A glutamine on one helix of the target, a DUF4148 domain-containing protein, lies where side chains from two helices of an 85-residue minibinder converge. Beside it is a loop bearing proline and leucine, and along its own helix runs a series of arginines. What would you place against such a surface?

Target sequence: MKTSLIAAAALALVTSAAMAQTPAAPAAPVTAQSTVQRDVNQQQRIENGLQSGKITTREAGLLERDEAKVDKLQAKDLKDGKLSAGERRELRAAQNQASRDIKTAENNGVNGNPLSASSQRMQADVQRNVNQEKRIENGLQTGALTKREAGRLEAGQAHVDRTEARAAADGHVSAGEQKHVQRAENQQSARIHRAKTHGTTAG

Starting binder: MSVLDEFKEEAILAFELNKDSPDSEIFRDFNLAYFKVLVVNKKKYKEAGNEEMAKKAESNAKLLFEMAKQVKGGKYVKEFEEALQ

Predicted starting complex, target first:
């Protein structure tokens, strides 16, 4: 039970102010899986900000533009199933910029309304982004996805993120824009499923 | 139509299209995401004194939970229970 006591104490200490000011941990080795894990964490931070109101709907849209750039870069860099040293540095820089922008949005004193229709739509959209990145990460962890397949799936995530960014650009997500985003999410969900169940275990 | 009615309609559609299919993760992807949003925002509606919308959020969350029981022998129910914590 060693980890449960330490984890509980650390979690209690972290839930106050330390999370807002904690510097980024030193980078672990950059792998395809670790870059996707970082996508999960950043989407979760955006979701938490929407739920608390610290991130507005418009700001979430801008942050999803950053996430789309990260996802597109992952797709490009994993095209041949490998990350070169230069590509790893490039991904780290893009993810660090996205992390700084999230921190700025959380702390700039501009608050949204989590109960607005636009915010609740965006909360659902971003929660789906979190879930889909987790599915890709799990596929890399278990071997159900090759690195090349994960790269192609991240191109799909980039499309979803851009669609969300456009929908939220003026701070309002209409019902029609929400249907468009959800259709893109459904198509991507099916792509993830097919890759994980169709894909080569040899990857 | 409220955003909560919109969520309900989409969740019913996802359930009907995916409940019996090998793609049941699409059901989870949709309905767990909406469930988490509903649970959080039910509390906010109550804090704001909006009992009508809090009751609607609760009703929708209960419906999503009942749907989860019917998918793949309740495979996802534990995740929905955890989201209530």
């Amino acid at each position: 039970m060693k980890t449960s006591l330490i984890a509980a104490a650390a979690l209690a200490l972290v839930t106050s102010a330390a999370m807002a000011q904690t510097p980024a941990a030193p980078a672990a080795p950059v792998t395809a899986q670790s870059t996707v894990q970082r996508d999960v964490n950043q989407q979760q931070r955006i979701e938490n900000g929407l739920q608390s109101g610290k991130i507005t709907t418009r700001e979430a849209g801008l942050l999803e533009r950053d996430e789309a750039k990260v996802d597109k870069l992952q797709a490009k860099d994993l095209k041949d199933g490998k990350l070169s040293a230069g590509e790893r540095r490039e991904l780290r820089a893009a993810q660090n910029q996205a992390s700084r922008d999230i921190k700025t949005a959380e702390n700039n004193g501009v608050n949204g309304n989590p109960l607005s229709a636009s915010s609740q739509r965006m909360q659902a959209d971003v929660q789906r982004n979190v879930n889909q990145e987790k599915r890709i990460e799990n596929g890399l962890q278990t071997g159900a996805l090759t690195k090349r397949e994960a790269g192609r799936l991240e191109a799909g995530q980039a499309h979803v993120d851009r669609t969300e960014a456009r929908a939220a650009a003026d701070g309002h997500v209409s019902a029609g824009e929400q249907k468009h985003v959800q259709r893109a999410e459904n198509q991507q969900s099916a792509r993830i499923h097919r890759a994980k169940t169709h894909g080569t275990t040899a990857g | 139509m409220s955003v909560l009615d919109e969520f309900k309609e989409e969740a019913i559609l996802a359930f009907e299209l995916n409940k019996d299919s090998p793609d049941s993760e699409i059901f989870r992807d949709f309905n767990l995401a909406y469930f988490k949003v509903l649970v959080v925002n039910k509390k906010k509606y109550k804090e704001a004194g909006n009992e009508e919308m809090a009751k609607k959020a609760e009703s929708n969350a209960k419906l999503l939970f009942e749907m989860a029981k019917q998918v793949k022998g309740g495979k996802y129910v534990k995740e929905f229970e955890e989201a209530l914590q």

Every structure and effect described here is computed from a model of the complex, and none is measured. The glutamine is the target's Gln120. The binder's helix 1 touches it and its neighbours, while helix 2 stretches from the target's Arg135 to its Leu115. Each mutant is made from, and compared with, the best design so far, called the reference.

What happens with Tyr45Val? In the starting binder, this helix 2 tyrosine rests against the target's Leu115 and hydrogen bonds to its Gln120.

Prediction: The substitution is expected to reduce affinity greatly. The binder can no longer be placed on the target with confidence. Valine has no hydroxyl and much less reach, so it probably cannot replace the ring in either role.

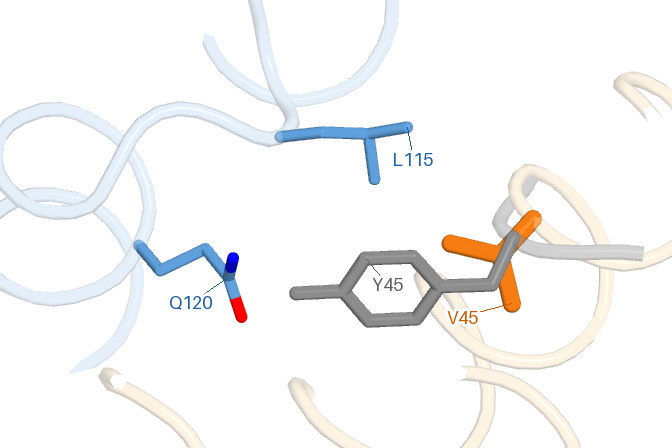
Tyr45Val beside target Leu115 and Gln120, with the old side chain gray, the new one orange and target residues blue. Only one of the repeated predictions is pictured each time, with dashes for its possible hydrogen bonds; some don't hold up in repeat predictions, and the text doesn't count them.

How does Val40Arg fare, given that the valine, on helix 2, lies against the target's Gln51?

Prediction: Expected affinity is about the same, and the reference stands. Arginine keeps that contact and adds a salt bridge to target Glu47. Elsewhere, binder Asp29 loses its salt bridge to target Arg128, and binder Phe7 leaves target Ala124, so gains and losses may cancel.

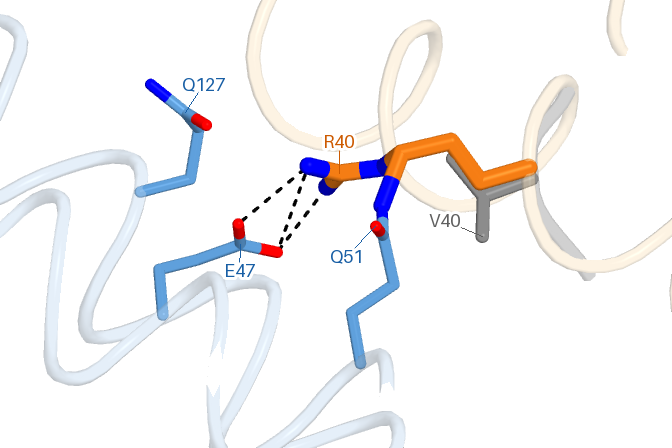
Val40Arg with target Glu47, Gln51 and Gln127.

Binder Lys44, a turn further along, touches the target's Pro114 and Leu115 and hydrogen bonds to the backbone of its Gln51. What does Lys44Ala do?

Prediction: Modelled binding is essentially unchanged, and the substitution is not kept. Alanine retains only the Leu115 contact, while binder Phe30 gains one with target Gln182. The lysine's additional contacts seem to be worth little, perhaps because holding a flexible side chain still has its own cost.

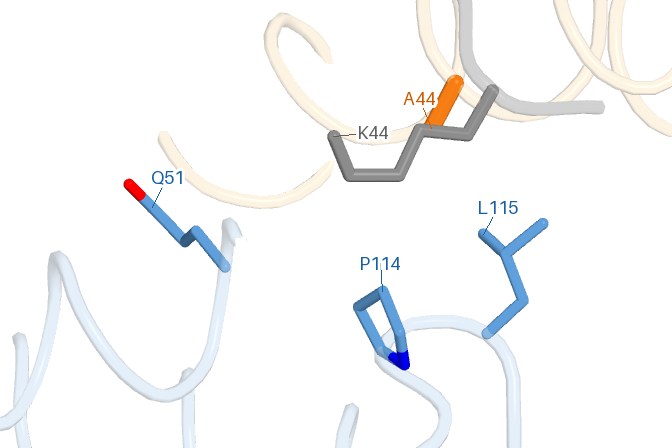
Lys44Ala with target Gln51, Pro114 and Leu115.

On helix 1, binder Phe7 sits against the target's Gln120, Arg121 and Ala124. What would you expect of Phe7Asn?

Prediction: Predicted binding is far weaker, and no reliable arrangement of the complex emerges. A small polar amide is probably a poor substitute for a broad ring that can cover an alanine and the nonpolar stems of longer side chains.

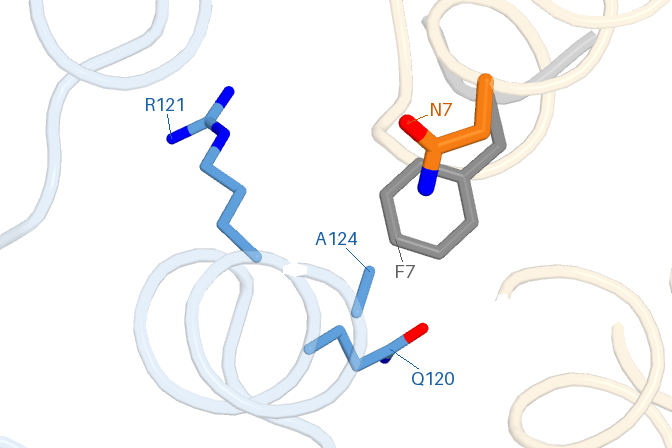
Phe7Asn with target Gln120, Arg121 and Ala124.

What about Lys44Val, which again replaces the lysine that reaches the target's Gln51, Pro114 and Leu115?

Prediction: This mutant is expected to reduce affinity sharply. Valine touches Leu115, just as alanine does, but binder Phe7 loses contact with target Arg121, and binder Asn41 loses its hydrogen bond to target Gln123. Since alanine is tolerated, the missing lysine is an unlikely cause. Valine branches close to the backbone, which may strain this part of the helix or crowd its neighbours.

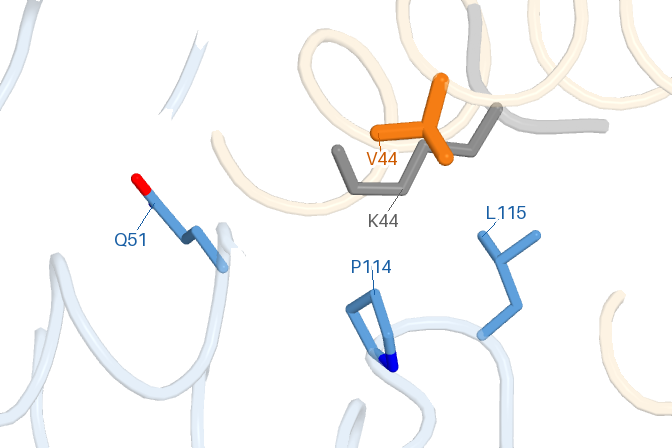
Lys44Val with target Gln51, Pro114 and Leu115.

Binder Ala33, in the middle of helix 2, faces the target's Gln127 and Arg128. How does the interface respond to Ala33Met?

Prediction: Binding is predicted to be much weaker. Methionine keeps both contacts and also reaches target Ala124, yet binder Asp29 loses its hydrogen bond to target Ser189, and binder Lys36 parts from target Gln127. The larger side chain may wedge apart helices that otherwise lie close together.

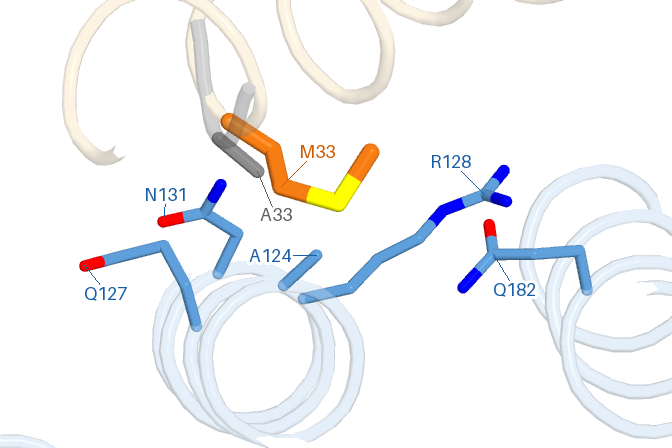
Ala33Met among target Ala124, Gln127, Arg128, Asn131 and Gln182.

Binder Leu4, on helix 1, only grazes the target's Gln120. What follows from Leu4Arg?

Prediction: A large reduction in affinity is expected. The arginine finds no lasting partner on the target, and the binder shifts position. Its Val3 comes away from target Ala117 and Gln120, and its Phe7 from target Arg121. Leucine may therefore help to seat helix 1, although it scarcely meets the target itself.

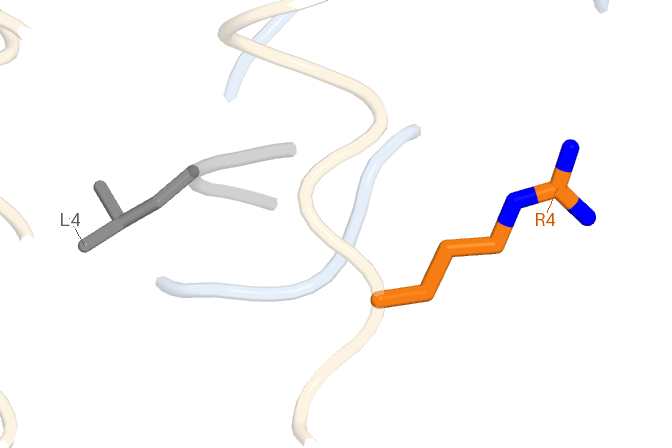
Leu4Arg, with the old binder laid onto the new pose and no target residue near enough to draw.

And Leu4Met, which puts an uncharged side chain in place of the same leucine at the fringe of target Gln120?

Prediction: Here too, predicted binding is far weaker, and the binder's placement becomes uncertain. Charge alone thus cannot account for both mutants. Leucine's particular shape may matter within the binder, but its target contacts do not explain the result.

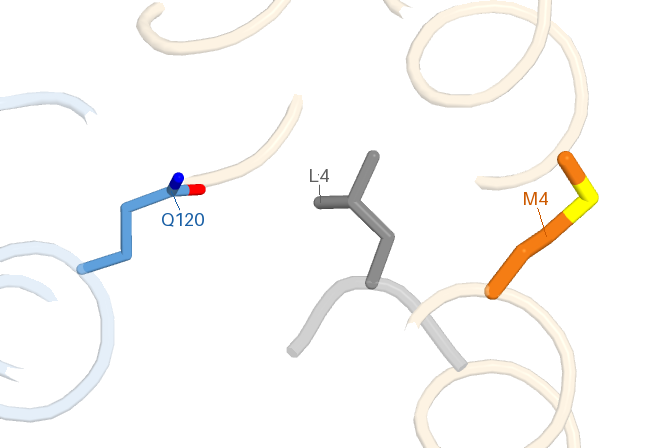
Leu4Met near target Gln120, with the mutant laid onto the earlier design's pose.

What does Tyr45Leu do, where the tyrosine meets both Leu115 and Gln120 of the target?

Prediction: It is expected to reduce affinity greatly. Leucine still touches Leu115, and binder Phe30 gains a contact with target Gln182, but the hydrogen bond to Gln120 is gone. Taken with valine, this suggests that nonpolar character is not enough. The ring, the hydroxyl or both seem to be needed.

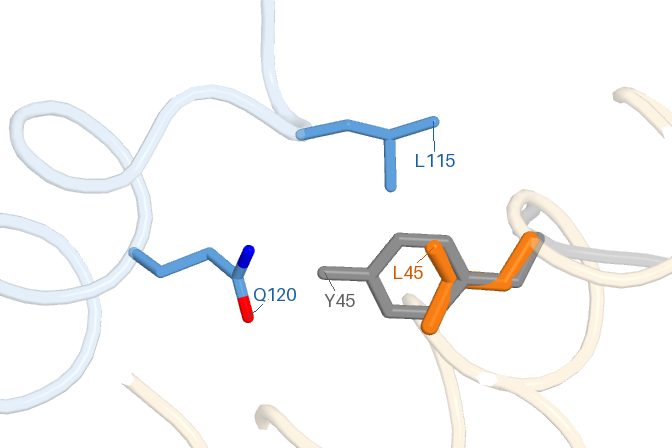
Tyr45Leu beside target Leu115 and Gln120.

Near the start of helix 1, binder Val3 nestles against the target's Ala117 and Gln120. How does Val3Gln compare?

Prediction: The mutant has much weaker predicted binding, with no trustworthy pose from which to read contacts. A compact nonpolar group plausibly suits the target's alanine better than a long polar one does.

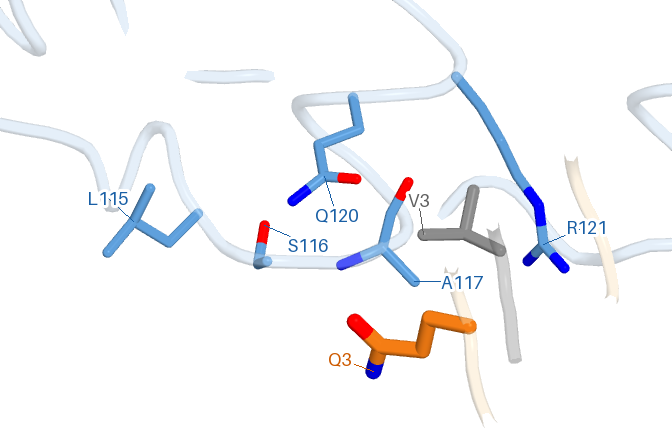
Val3Gln with target Leu115, Ser116, Ala117, Gln120 and Arg121.

In the loop before helix 2, binder Asp23 touches the target's His193 and hydrogen bonds to it. What is the effect of Asp23Gln?

Prediction: Computed affinity hardly moves, so the starting design remains the reference. Glutamine touches His193 without the hydrogen bond, which the backbone of binder Pro22 now supplies. Binder Phe30 and Lys44 gain packing against target Gln182 and Gln51 respectively, while binder Asp29 loses its salt bridge to target Arg128. The loop appears able to satisfy the histidine in more than one way.

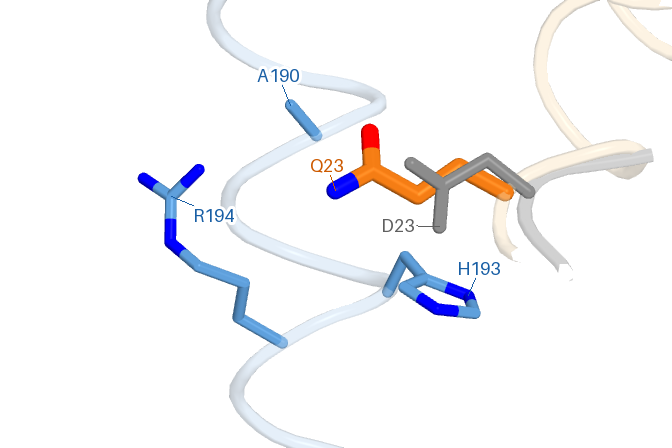
Asp23Gln with target Ala190, His193 and Arg194.

Binder Asn41, on helix 2, lies against the target's Leu115 and Gln120 and hydrogen bonds to its Gln120 and Gln123. Which way does Asn41Ser go?

Prediction: The substitution is expected to enhance affinity, and this mutant becomes the reference. Serine keeps only the hydrogen bond to Gln120, so the contacts alone do not explain the gain. One possibility is that a smaller side chain lets the helix settle more comfortably while preserving a useful bond.

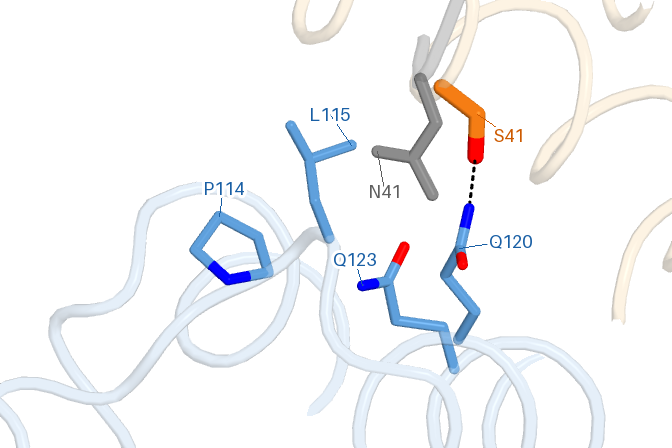
Asn41Ser with target Pro114, Leu115, Gln120 and Gln123.

With Ser41 now in the binder, what comes of Val40Asn, at the valine that leans on the target's Gln51?

Prediction: No appreciable change in affinity is expected, and valine stays. Asparagine touches Gln51 as well. Nonpolar, charged and neutral polar residues all fare alike here, which suggests a permissive spot at the rim of the interface.

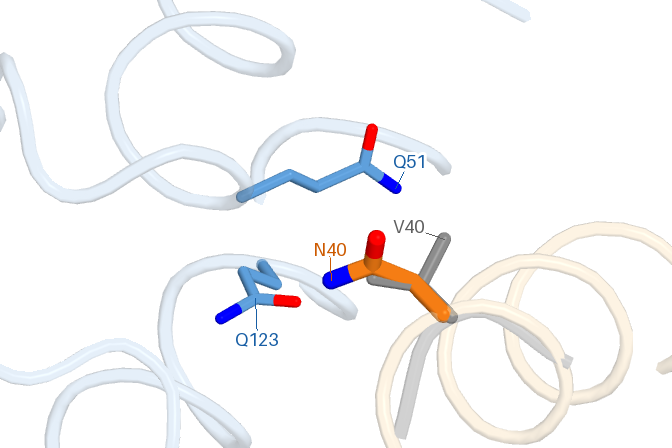
Val40Asn with target Gln51 and Gln123.

How about Ala33Val, at the alanine that faces the target's Gln127 and Arg128?

Prediction: Predicted binding is weaker than that of the reference. Like methionine, valine adds a contact with target Ala124, and again binder Asp29 gives something up, this time a backbone hydrogen bond with target Asn131. Both mutants point to a gap with little room for more than a methyl group.

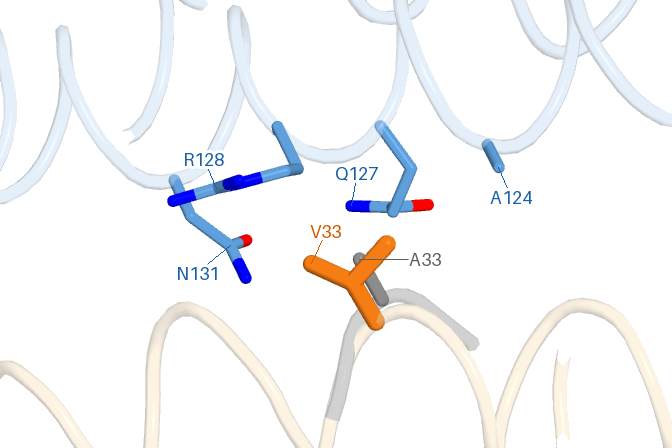
Ala33Val among target Ala124, Gln127, Arg128 and Asn131.

Binder Glu6, on helix 1, forms a salt bridge with the target's Arg121. What does Glu6Asp change?

Prediction: It is expected to reduce affinity. The salt bridge persists, so the contacts offer no clear cause. Aspartate is shorter by one methylene and less at home in a helix, and either difference could contribute.

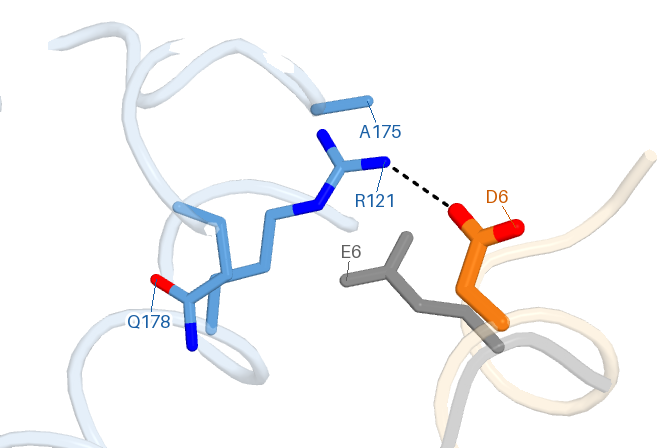
Glu6Asp with target Arg121, Ala175 and Gln178.

In the current reference, binder Phe7 rests on the target's Gln120 and Ala124. What do you make of Phe7Tyr?

Prediction: Modelled binding is far weaker. Tyrosine still touches Gln120 and hydrogen bonds to the target backbone at Gln120 and Arg121, but it leaves Ala124. Binder Ala33 also loses contact with target Arg128, and binder Tyr34 loses a hydrogen bond to target Gln182, although binder Lys36 does move away from the like charge of target Lys134. Accommodating the hydroxyl may displace the ring and disturb helix 2. As with asparagine, polarity seems unwelcome here.

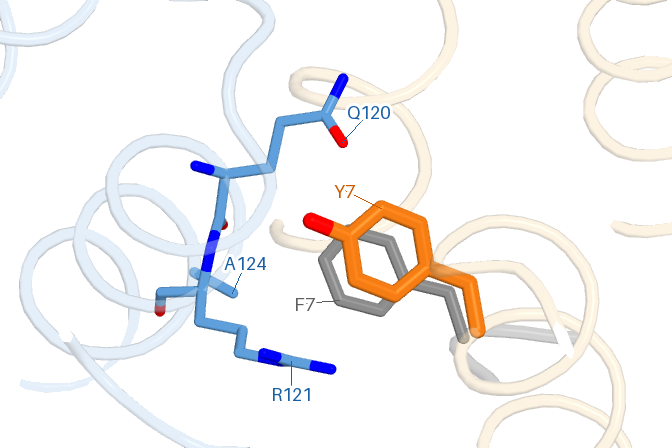
Phe7Tyr with target Gln120, Arg121 and Ala124.

Binder Phe30, on helix 2, lies against the target's Arg128 in the reference. Where does Phe30Ile lead?

Prediction: Predicted binding is much stronger, and the mutant becomes the reference. Isoleucine touches the same arginine, so the contacts leave the gain unexplained. A smaller aliphatic side chain may simply fit along the arginine's stem better than a rigid ring.

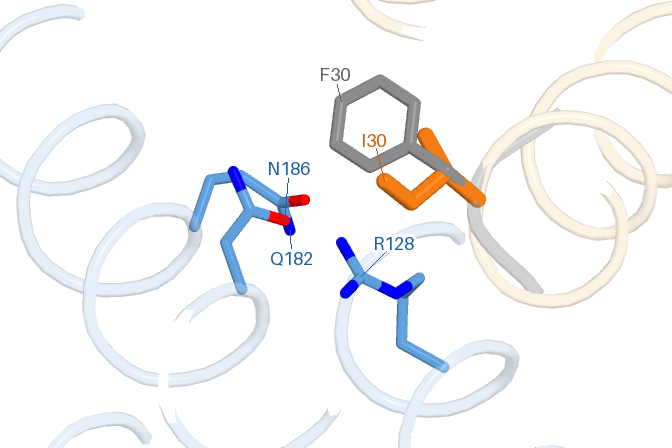
Phe30Ile with target Arg128, Gln182 and Asn186.

The best design overall carries Asn41Ser and Phe30Ile. Its predicted binding is far stronger than that of the starting binder, and its interface is modelled with confidence.

Final binder: MSVLDEFKEEAILAFELNKDSPDSEIFRDINLAYFKVLVVSKKKYKEAGNEEMAKKAESNAKLLFEMAKQVKGGKYVKEFEEALQ

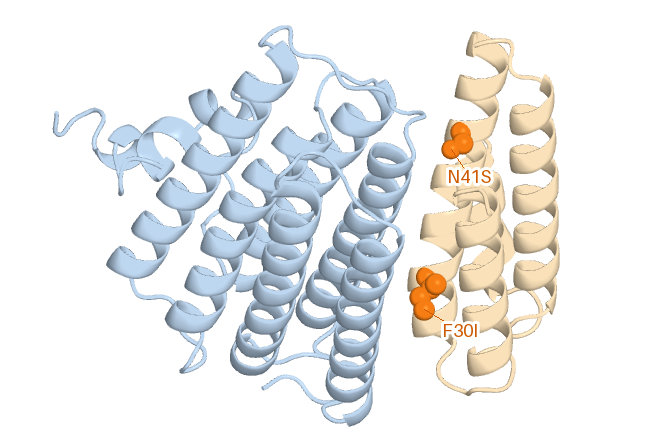
The final complex, with the target pale blue, the binder pale orange and the side chains changed by Phe30Ile and Asn41Ser as orange spheres.

So what does this target want from a binder? Around the target's Leu115 to Ala124, the predictions favor the binder's Val3, Phe7 and Tyr45 for packing, with Leu4 in apparent support. They prefer glutamate to aspartate at binder position 6, opposite target Arg121, and the small serine to asparagine at position 41, hydrogen bonded to target Gln120. Against target Arg128, they favor isoleucine over phenylalanine at binder position 30, and alanine at 33. The binder's acidic Glu25 and Asp29 pair with the target's positive side chains in the model, though neither is tested by substitution.

Binder positions 23 and 40 accept the alternatives tried, and position 44 accepts alanine but not valine. The predictions disfavor polar groups at binder positions 3 and 7, added bulk at 33, aliphatic replacements for Tyr45, and arginine or methionine in place of Leu4. Across this surface, they appear to favor side chains that fit the available space over those that merely add contacts.